# Residue replacements in a nanobody against a Desulfitobacterium metallireducens protein

Target, an RNA polymerase alpha subunit C-terminal domain-containing protein (possibly just one domain of it): MGLVEEDNEWEESCSMVIEGKATRFICDLCQKEYSTREAAEKCQEWCQRFVDSPNLTNLKLSPRVFNALYRAKIYTVSDLKKHSEEELLVIEGFGRKSVLEVREKLKQYEEVL

Starting nanobody: QVQLVESGGGVVQAGGSLRLSCAASGSVSAFINMAWYRQAPGNVRRLVAAIDVIRGTINYEDSVRGRFTISRDNAENTVSLQMNSLKPEDTAIYYCNVLAVDADGDDAFFSWGQGTQVTVSS

Predicted structure:
């Protein structure tokens, strides 16, 4: 009577919850972690853009002017300086008051530098 | 994409202190700037204090320099404003603001909190 084996497979099947580690990728500028390298690299590119030029908060613009520039994808002082006043006037919600505000705030910002 | 919840406002005597807190919830790729603004009755909303998260710099409005301290907790995605030596002129609605990159990394955006009232009585 030697038909007693197969019990061994039960022990293999029940056995293992093991603790695993997932590889994480980190943006070195903001320290956020990602599961993919591509996501971390996109983050780093954005963070580098804001390292390379101050964000528009530094100009102390009114919220209305600030919001209009952001909707137009003008995010940094460098971005803003690439636009002529005529180009700014075509931005939705931007009129002569907004352009004058930008001119004055850029002047004040540059005088402090 | 991001919800901002301010807390810590209230009524305080002149010379007193309050600490405002703003918790950001939602998915973003990166925070770029975290700030407090205020709007006094009959006035426009103005910057009070800001942290440029990326460049590591802090800026204050002149009238609060030395009395207010902005700080953030990266682990909890919060920004705080410690307000000391409060004056009646500090009475305003205080708004939290963040500048961030969306979770997909496609665009930058800003978000505003609902505001919290600070009232400083003489």
């Amino acid at each position: 009577m030697g038909l007693v084996e197969e019990d061994n497979e039960w022990e293999e099947s029940c056995s293992m919850v093991i603790e695993g580690k997932a590889t994480r990728f980190i943006c070195d500028l903001c320290q956020k972690e990602y599961s993919t390298r591509e996501a971390a690299e996109k983050c780093q590119e954005w963070c580098q853009r804001f390292v390379d030029s101050p964000n528009l908060t530094n100009l102390k613009l009114s919220p209305r002017v600030f919001n209009a520039l952001y909707r137009a994808k003008i995010y940094t002082v460098s971005d803003l300086k690439k636009h002529s006043e005529e180009e700014l006037l075509v931005i939705e919600g931007f009129g002569r008051k907004s352009v004058l505000e930008v001119r004055e705030k850029l002047k004040q910002y540059e005088e402090v530098l | 994409q991001v919800q901002l919840v301010e807390s810590g406002g209230g009524v305080v005597q002149a010379g007193g202190s309050l600490r405002l807190s703003c918790a950001a919830s939602g998915s973003v790729s990166a925070f770029i700037n975290m700030a407090w603004y205020r709007q006094a009755p009959g006035n426009v909303r103005r910057l009070v204090a800001a942290i440029d998260v990326i460049r590591g710099t802090i800026n204050y409005e002149d009238s609060v320099r030395g009395r207010f301290t902005i700080s953030r907790d990266n682990a909890e995605n919060t920004v705080s404003l410690q307000m000391n030596s409060l004056k009646p002129e500090d009475t305003a609605i205080y708004y939290c603001n963040v500048l961030a990159v969306d979770a997909d990394g496609d665009d930058a955006f800003f978000s505003w909190g609902q505001g919290t009232q600070v009232t400083v009585s003489s």

The site spans the target's K32 and Y34 on a strand, a helical face bearing K42, C43, W46, C47 and F50, the loop from V51 to N55, and helical residues T57, F66 and Y70. Numbering is sequential along each chain and follows no antibody scheme. All structures and binding effects here are predicted by computation, not measured in a laboratory.

Each candidate is built on, and compared with, the incumbent, the best design so far. Replacements are always in the binder.

## R55I + D106I

Binder R55 in CDR2 hydrogen-bonds to the backbone of target V51 and rests against P54, while D106 in CDR3 forms a salt bridge with target K42. Swapped into the starting design, the pair is predicted to impair binding. I55 lies against target V51 and P54, I106 only grazes W46, and the pose shifts. Isoleucine can make neither polar interaction, a likely cause.

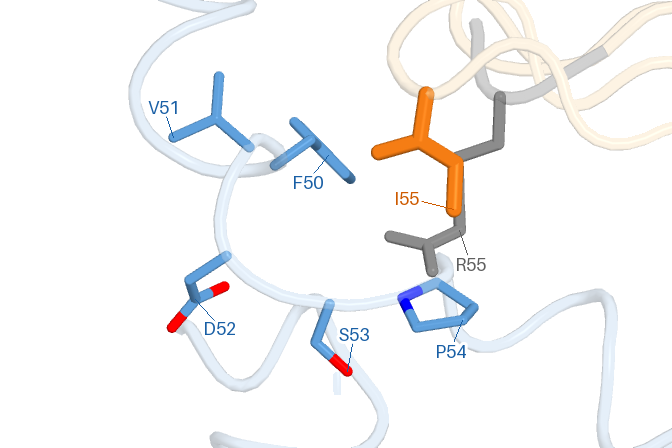
R55I beside target V51 and P54, with the old side chain gray, the new one orange and target residues blue. Dashes in these pictures mark polar contacts in a single prediction; the text goes by what most predictions agree on, which may be fewer bonds.

## A30L + D104E

Binder A30 in CDR1 just reaches target C43 and C47, and the backbone of D104 in CDR3 hydrogen-bonds to target K42. When introduced together, the replacements improve predicted binding, and both carry forward. L30 packs against target C30 and C47, while E104 keeps the backbone bond. Added nonpolar contact may help, but neither replacement is tested alone.

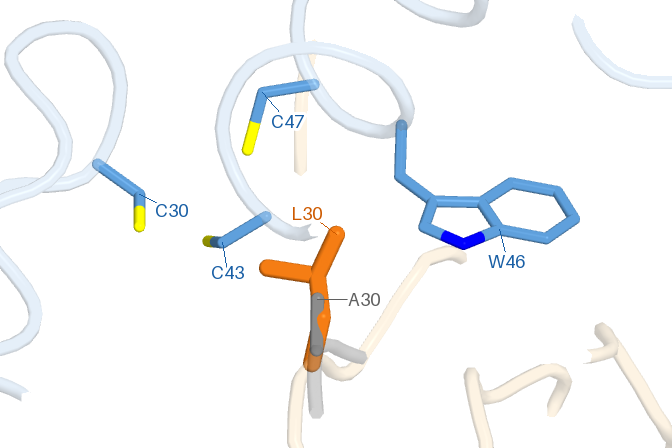
A30L near target C30, C43, W46 and C47.

## R55H + N59G

Binder R55 engages target V51 and P54, and N59 in CDR2 brushes target N58 and K60. The sequence containing this pair is expected to bind far more loosely. H55 touches target V51 but bonds to the F50 backbone instead, and G59 makes no lasting contact. Histidine may lack arginine's reach, and glycine may loosen CDR2.

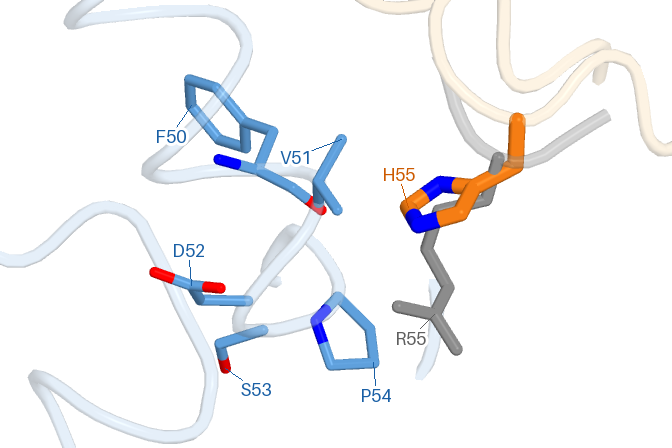
R55H beside target F50, V51 and P54.

## V101Y + E104L

In CDR3, binder V101 lies against target W46, and the E104 backbone bonds to target K42. In comparison to the incumbent, this candidate shows a large loss of predicted affinity. Y101 still meets target W46, but L104 disengages, and binder S29 loses its backbone bond to target Y34. The bulky ring may displace the neighboring loops.

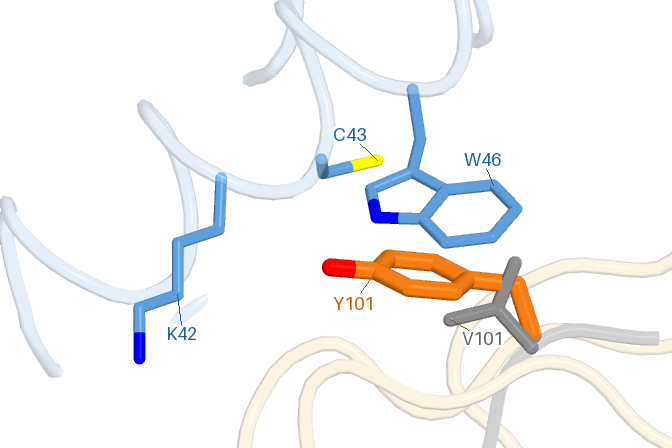
V101Y near target K42, C43 and W46.

## V101R + A108E

Binder V101 and A108, both in CDR3, touch target W46, and A108 also meets Y70 and Y75. Swapped into the incumbent, the pair severely impairs modelled binding. Both new residues still contact target W46, and E108 hydrogen-bonds to Y75, but the backbone bonds to target Y34 and K42 disappear. Long, charged side chains probably fit this aromatic surface poorly.

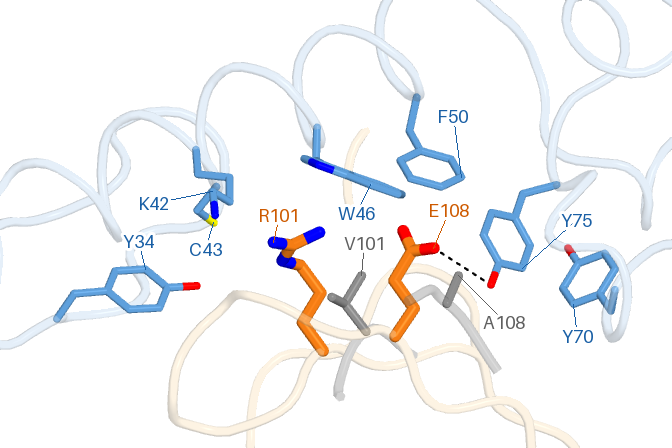
V101R and A108E near target W46, Y70 and Y75.

## D52T + L99E

Binder D52 in CDR2 hydrogen-bonds to target N55, and L99 in CDR3 sits against target N55 and Y70. When introduced, these replacements greatly weaken predicted binding. No reliable pose emerges, so the new contacts are unknown. Burying a carboxylate in place of leucine would plausibly be costly, as would losing the aspartate's bond.

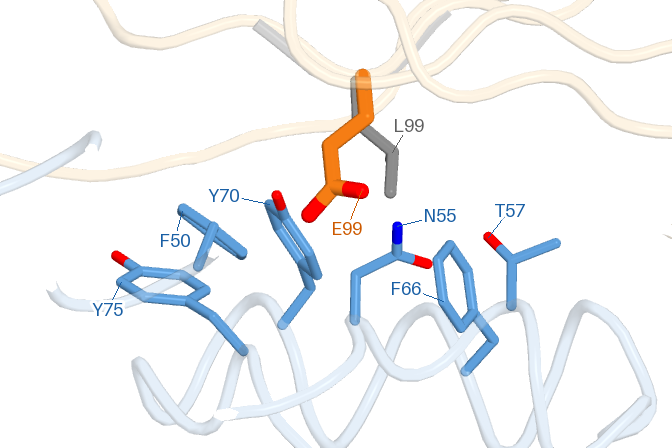
L99E overlaid on the incumbent's pose, near target N55, F66 and Y70.

## L99V + D107N

Binder L99 contacts target N55 and Y70, while D107 in CDR3 forms a salt bridge with target K73. The sequence containing this pair is predicted to bind about as tightly, and the incumbent stays. V99 packs against target F66 and Y70, and N107 only skims W46, K73 and Y75. A smaller hydrophobic residue seems adequate at 99, and the salt bridge appears dispensable.

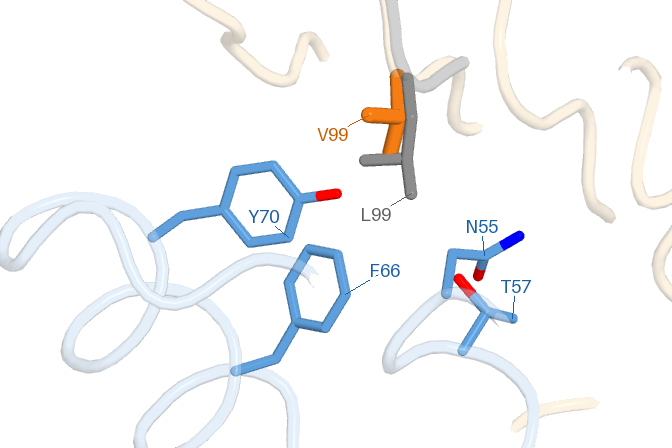
L99V near target N55, F66 and Y70.

## N33R + A108G

Binder N33 in CDR1 hydrogen-bonds to target N55 and T57, and A108 nestles against target W46, Y70 and Y75. Relative to the incumbent, the candidate shows a steep drop in computed affinity. Its placement on the target is uncertain. Arginine may be too long for the asparagine's niche, while glycine removes a methyl group and makes CDR3 more flexible.

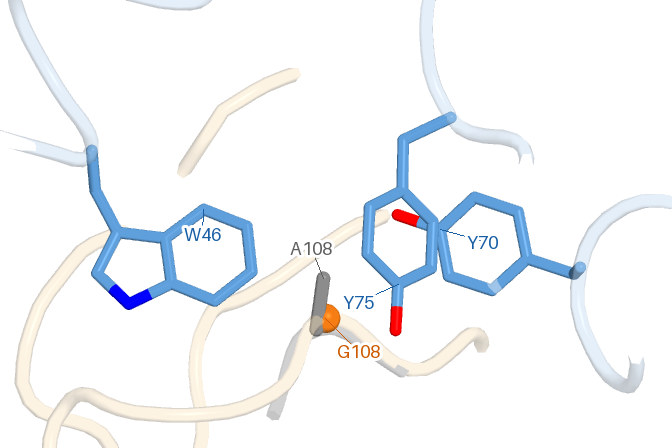
A108G overlaid on the incumbent's pose, near target W46, Y70 and Y75.

## R55L + F110Y

Binder R55 bonds to the target V51 backbone, and F110 in CDR3 contacts target F66, N67 and Y70. Swapped into the incumbent, the pair lowers predicted affinity. L55 merely touches target V51, and Y110 keeps N67 and Y70 but leaves F66. Either the missing hydrogen bond or the altered ring packing could be responsible.

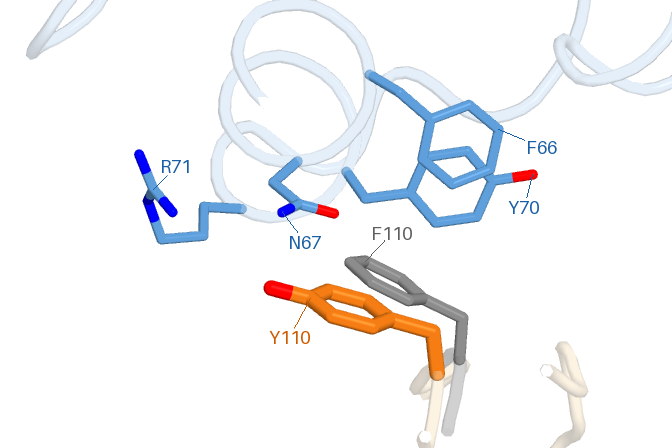
F110Y near target F66, N67 and Y70.

## A103L + D107E

Binder A103 in CDR3 has no consistent target contact, and D107 pairs with target K73. When introduced, the replacements improve modelled binding, and both enter the incumbent. L103 packs against target Y34, K42, C43 and W46, whereas E107 gives up the salt bridge and only grazes W46. The leucine's new packing probably outweighs that loss and the loss of backbone bonds to target Y34, K42 and W46, though its effect is not isolated.

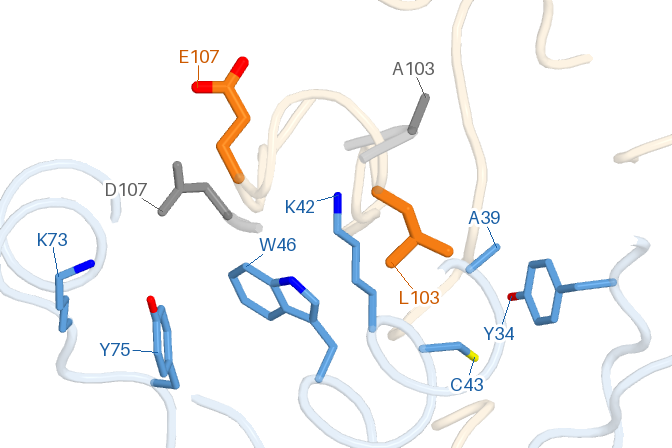
A103L and D107E near target Y34, K42, W46 and K73.

## I54Y + D106E

Binder I54 in CDR2 rests on target C47, F50 and V51, and D106 now hydrogen-bonds to target W46. The sequence containing this pair is expected to bind much more weakly. Y54 additionally reaches target C30, and E106 forms a salt bridge with K42, but binder L99 leaves target T57 and F66, and binder L103 leaves target Y34. The local gains may come at the expense of CDR3 packing.

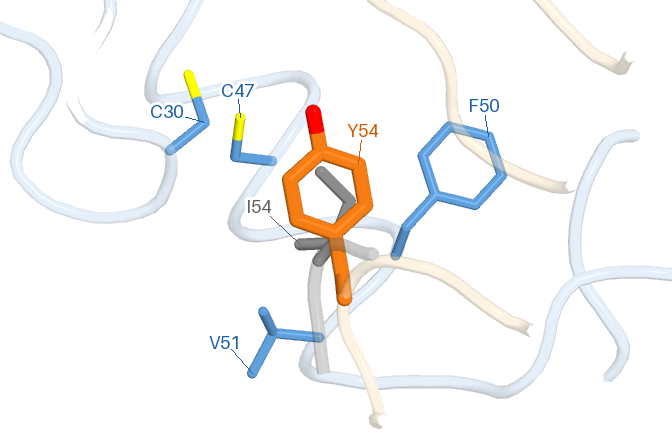
I54Y near target C30, C47, F50 and V51.

## I54Y + R55I

Binder I54 covers target C47, F50 and V51, while R55 bonds to the V51 backbone and lies along S53 and P54. Compared with the incumbent, the candidate loses predicted affinity. Y54 keeps the isoleucine's partners, but I55 touches only target P54. Binder L99 again leaves target T57 and F66, so the lost hydrogen bond may not be the only cost.

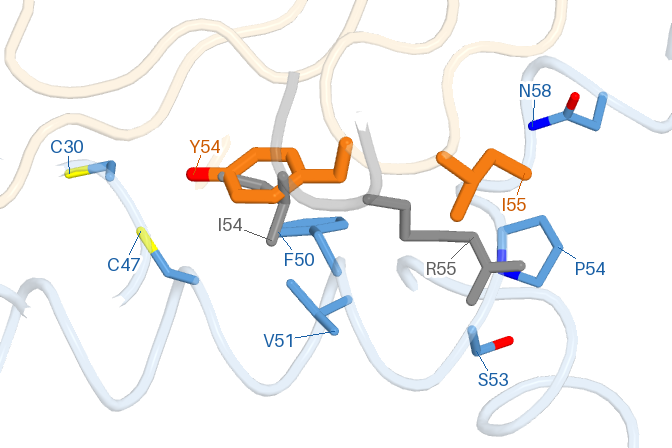
I54Y and R55I near target C47, F50, V51 and P54.

## L30Y + L103G

Binder L30 now contacts target C43 and C47, and L103 meets target Y34, K42, C43 and W46. Swapped into the incumbent, the pair impairs computed binding. G103 makes no stable contact, and Y30 takes over the target residues that L103 touched. The two positions evidently reach the same patch, but tyrosine from CDR1 does not appear to compensate.

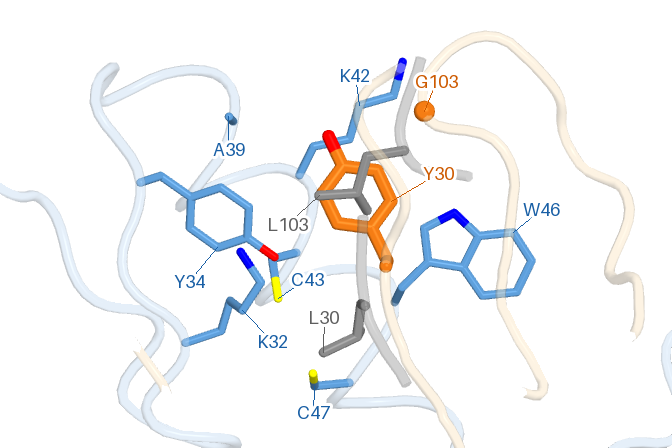
L30Y and L103G near target Y34, K42, C43 and W46.

## R55M + L99N

Binder R55 grips the target's V51 to P54 loop, and L99 contacts target N55, T57, F66 and Y70. When introduced, these replacements weaken predicted binding. M55 touches only target V51, and N99 retains F66 and Y70. Methionine offers length without a hydrogen-bond donor, and a polar amide probably suits the aromatic patch less than leucine does.

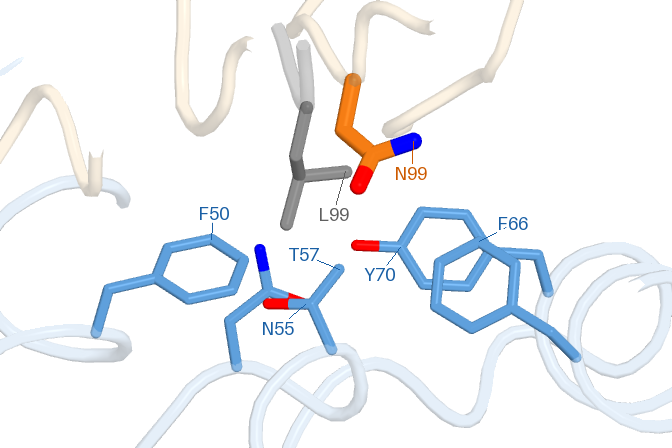
L99N near target N55, T57, F66 and Y70.

## L30F + R55I

Binder L30 lies against target C43 and C47, and R55 bonds to the target V51 backbone. The sequence containing this pair is predicted to bind more loosely. F30 adds contact with target W46, but I55 scarcely reaches V51. Every candidate lacking R55 has fared worse, which implicates the arginine, although each also carries another replacement.

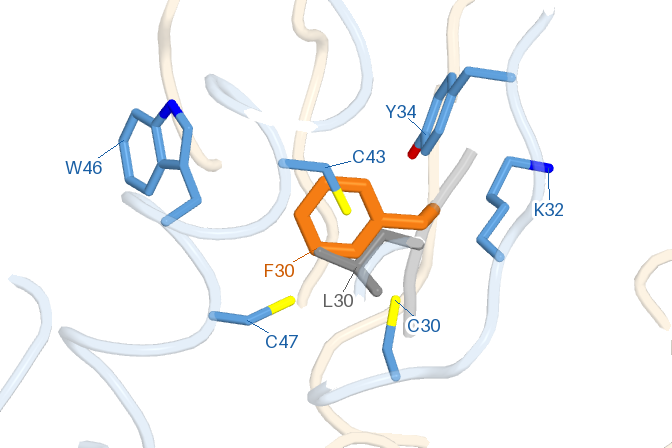
L30F near target C43, W46 and C47.

## I32L + I54R

Binder I32 in CDR1 touches target F50, and I54 meets target C47, F50 and V51. In comparison to the incumbent, the candidate shows essentially no change in predicted affinity and is not adopted. L32 adds target W46, while R54 keeps C47 and F50 but loses V51. Arginine's aliphatic stem may stand in for isoleucine, or opposing effects may cancel.

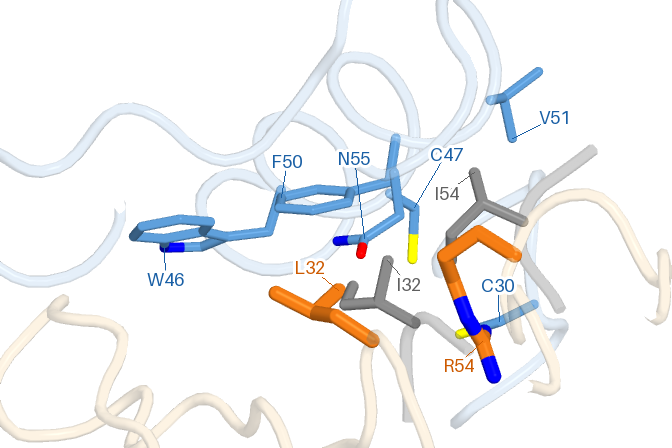
I32L and I54R near target W46, C47 and F50.

## S29R + N33I

In CDR1, the backbone of binder S29 bonds to target K32, and N33 hydrogen-bonds to target N55. Swapped into the incumbent, the pair sharply reduces modelled binding. R29 keeps the backbone bond, but I33 can only pack against target N55 and T57. Lost hydrogen bonding at 33 is a likely cause, and arginine near target lysines may add repulsion.

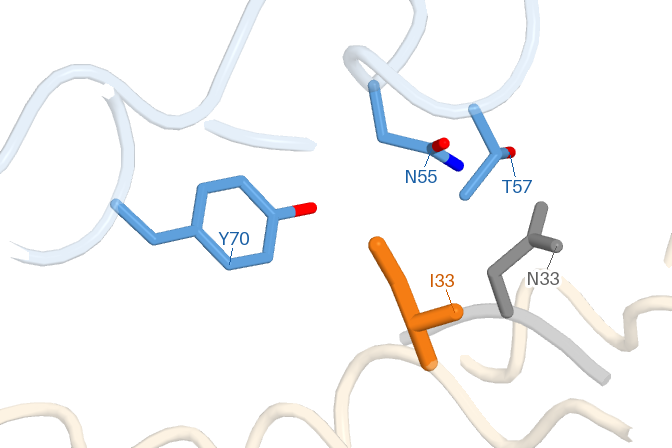
N33I near target N55, T57 and Y70.

## L30A + I58T

Binder L30 touches target C43 and C47, whereas I58 in CDR2 has no persistent target contact. When introduced, the replacements improve predicted binding, and both are kept. The restored A30 contacts target C43 and W46, binder S29 regains its backbone bond to target Y34, and T58 remains off the interface. With L103 present, a small residue at 30 may let CDR1 settle better. The contacts reveal no role for T58.

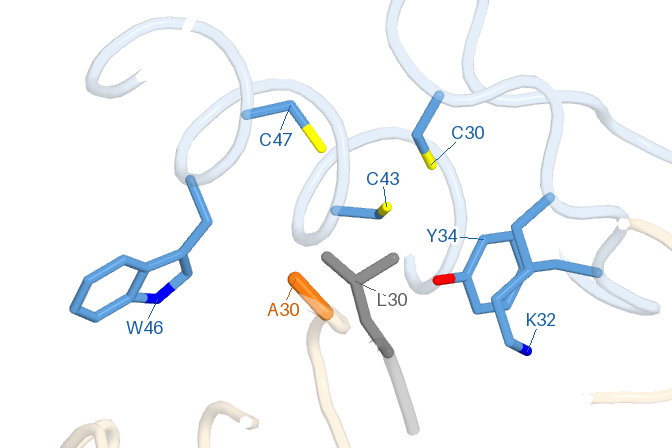
L30A near target C43, W46 and C47.

## F31Y + D52G

Binder F31 in CDR1 now packs against target K32, and D52 lightly touches target P54 and N55. The sequence containing this pair is expected to bind far more loosely. Neither new residue holds a target contact, the pose shifts, and binder N33 loses its bonds to target N55 and T57. D52 may support the binding loops despite its slight direct contact, though Y31 could also be responsible.

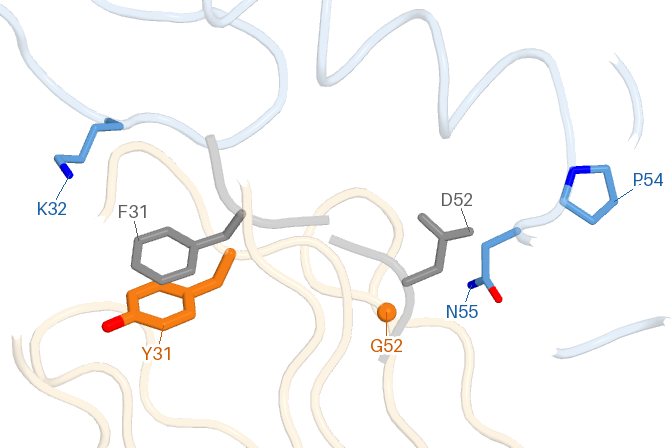
F31Y and D52G near target K32, P54 and N55.

## The resulting design

The best design overall carries I58T + A103L + D104E + D107E, with position 30 back to alanine. It is predicted to bind far better than the start, and its modelled interface is confident.

Final sequence: QVQLVESGGGVVQAGGSLRLSCAASGSVSAFINMAWYRQAPGNVRRLVAAIDVIRGTTNYEDSVRGRFTISRDNAENTVSLQMNSLKPEDTAIYYCNVLAVDLEGDEAFFSWGQGTQVTVSS

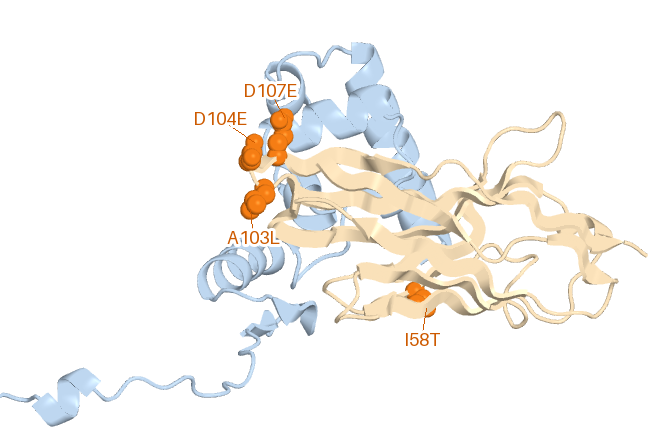
The final complex, with the target pale blue, the binder pale orange and side chains that differ from the start as orange spheres.

## What the predictions favor

Because replacements come in pairs, these preferences are inferences. Along the target's V51 to T57 stretch, the predictions favor precise polar partners: binder R55 for the V51 backbone, N33 for N55 and T57, and D52 nearby.

The target's nonpolar surfaces favor modest hydrophobic side chains. Binder I32 and I54 cover target F50, V101 meets target W46, and L99, A108 and F110 cover target F66 and Y70. Valine at 99 appears tolerated, as does I32L + I54R. Leucine at 103 with alanine at 30 is the preferred combination, although L103 is not a steady contact in the final model. Binder D106 hydrogen-bonds to target W46, whereas salt bridges to target K42 and K73 appear unnecessary.

The predictions argue against replacing binder N33, D52 or R55, against aromatic rings at 30, 54 or 101, and against polar or charged residues at 99, 101 or 108. Extra local contacts bring no predicted benefit in candidates that also lose hydrogen bonds or packing that anchor the loops, unless, as with A103L + D107E, they cover a largely unused patch of the target.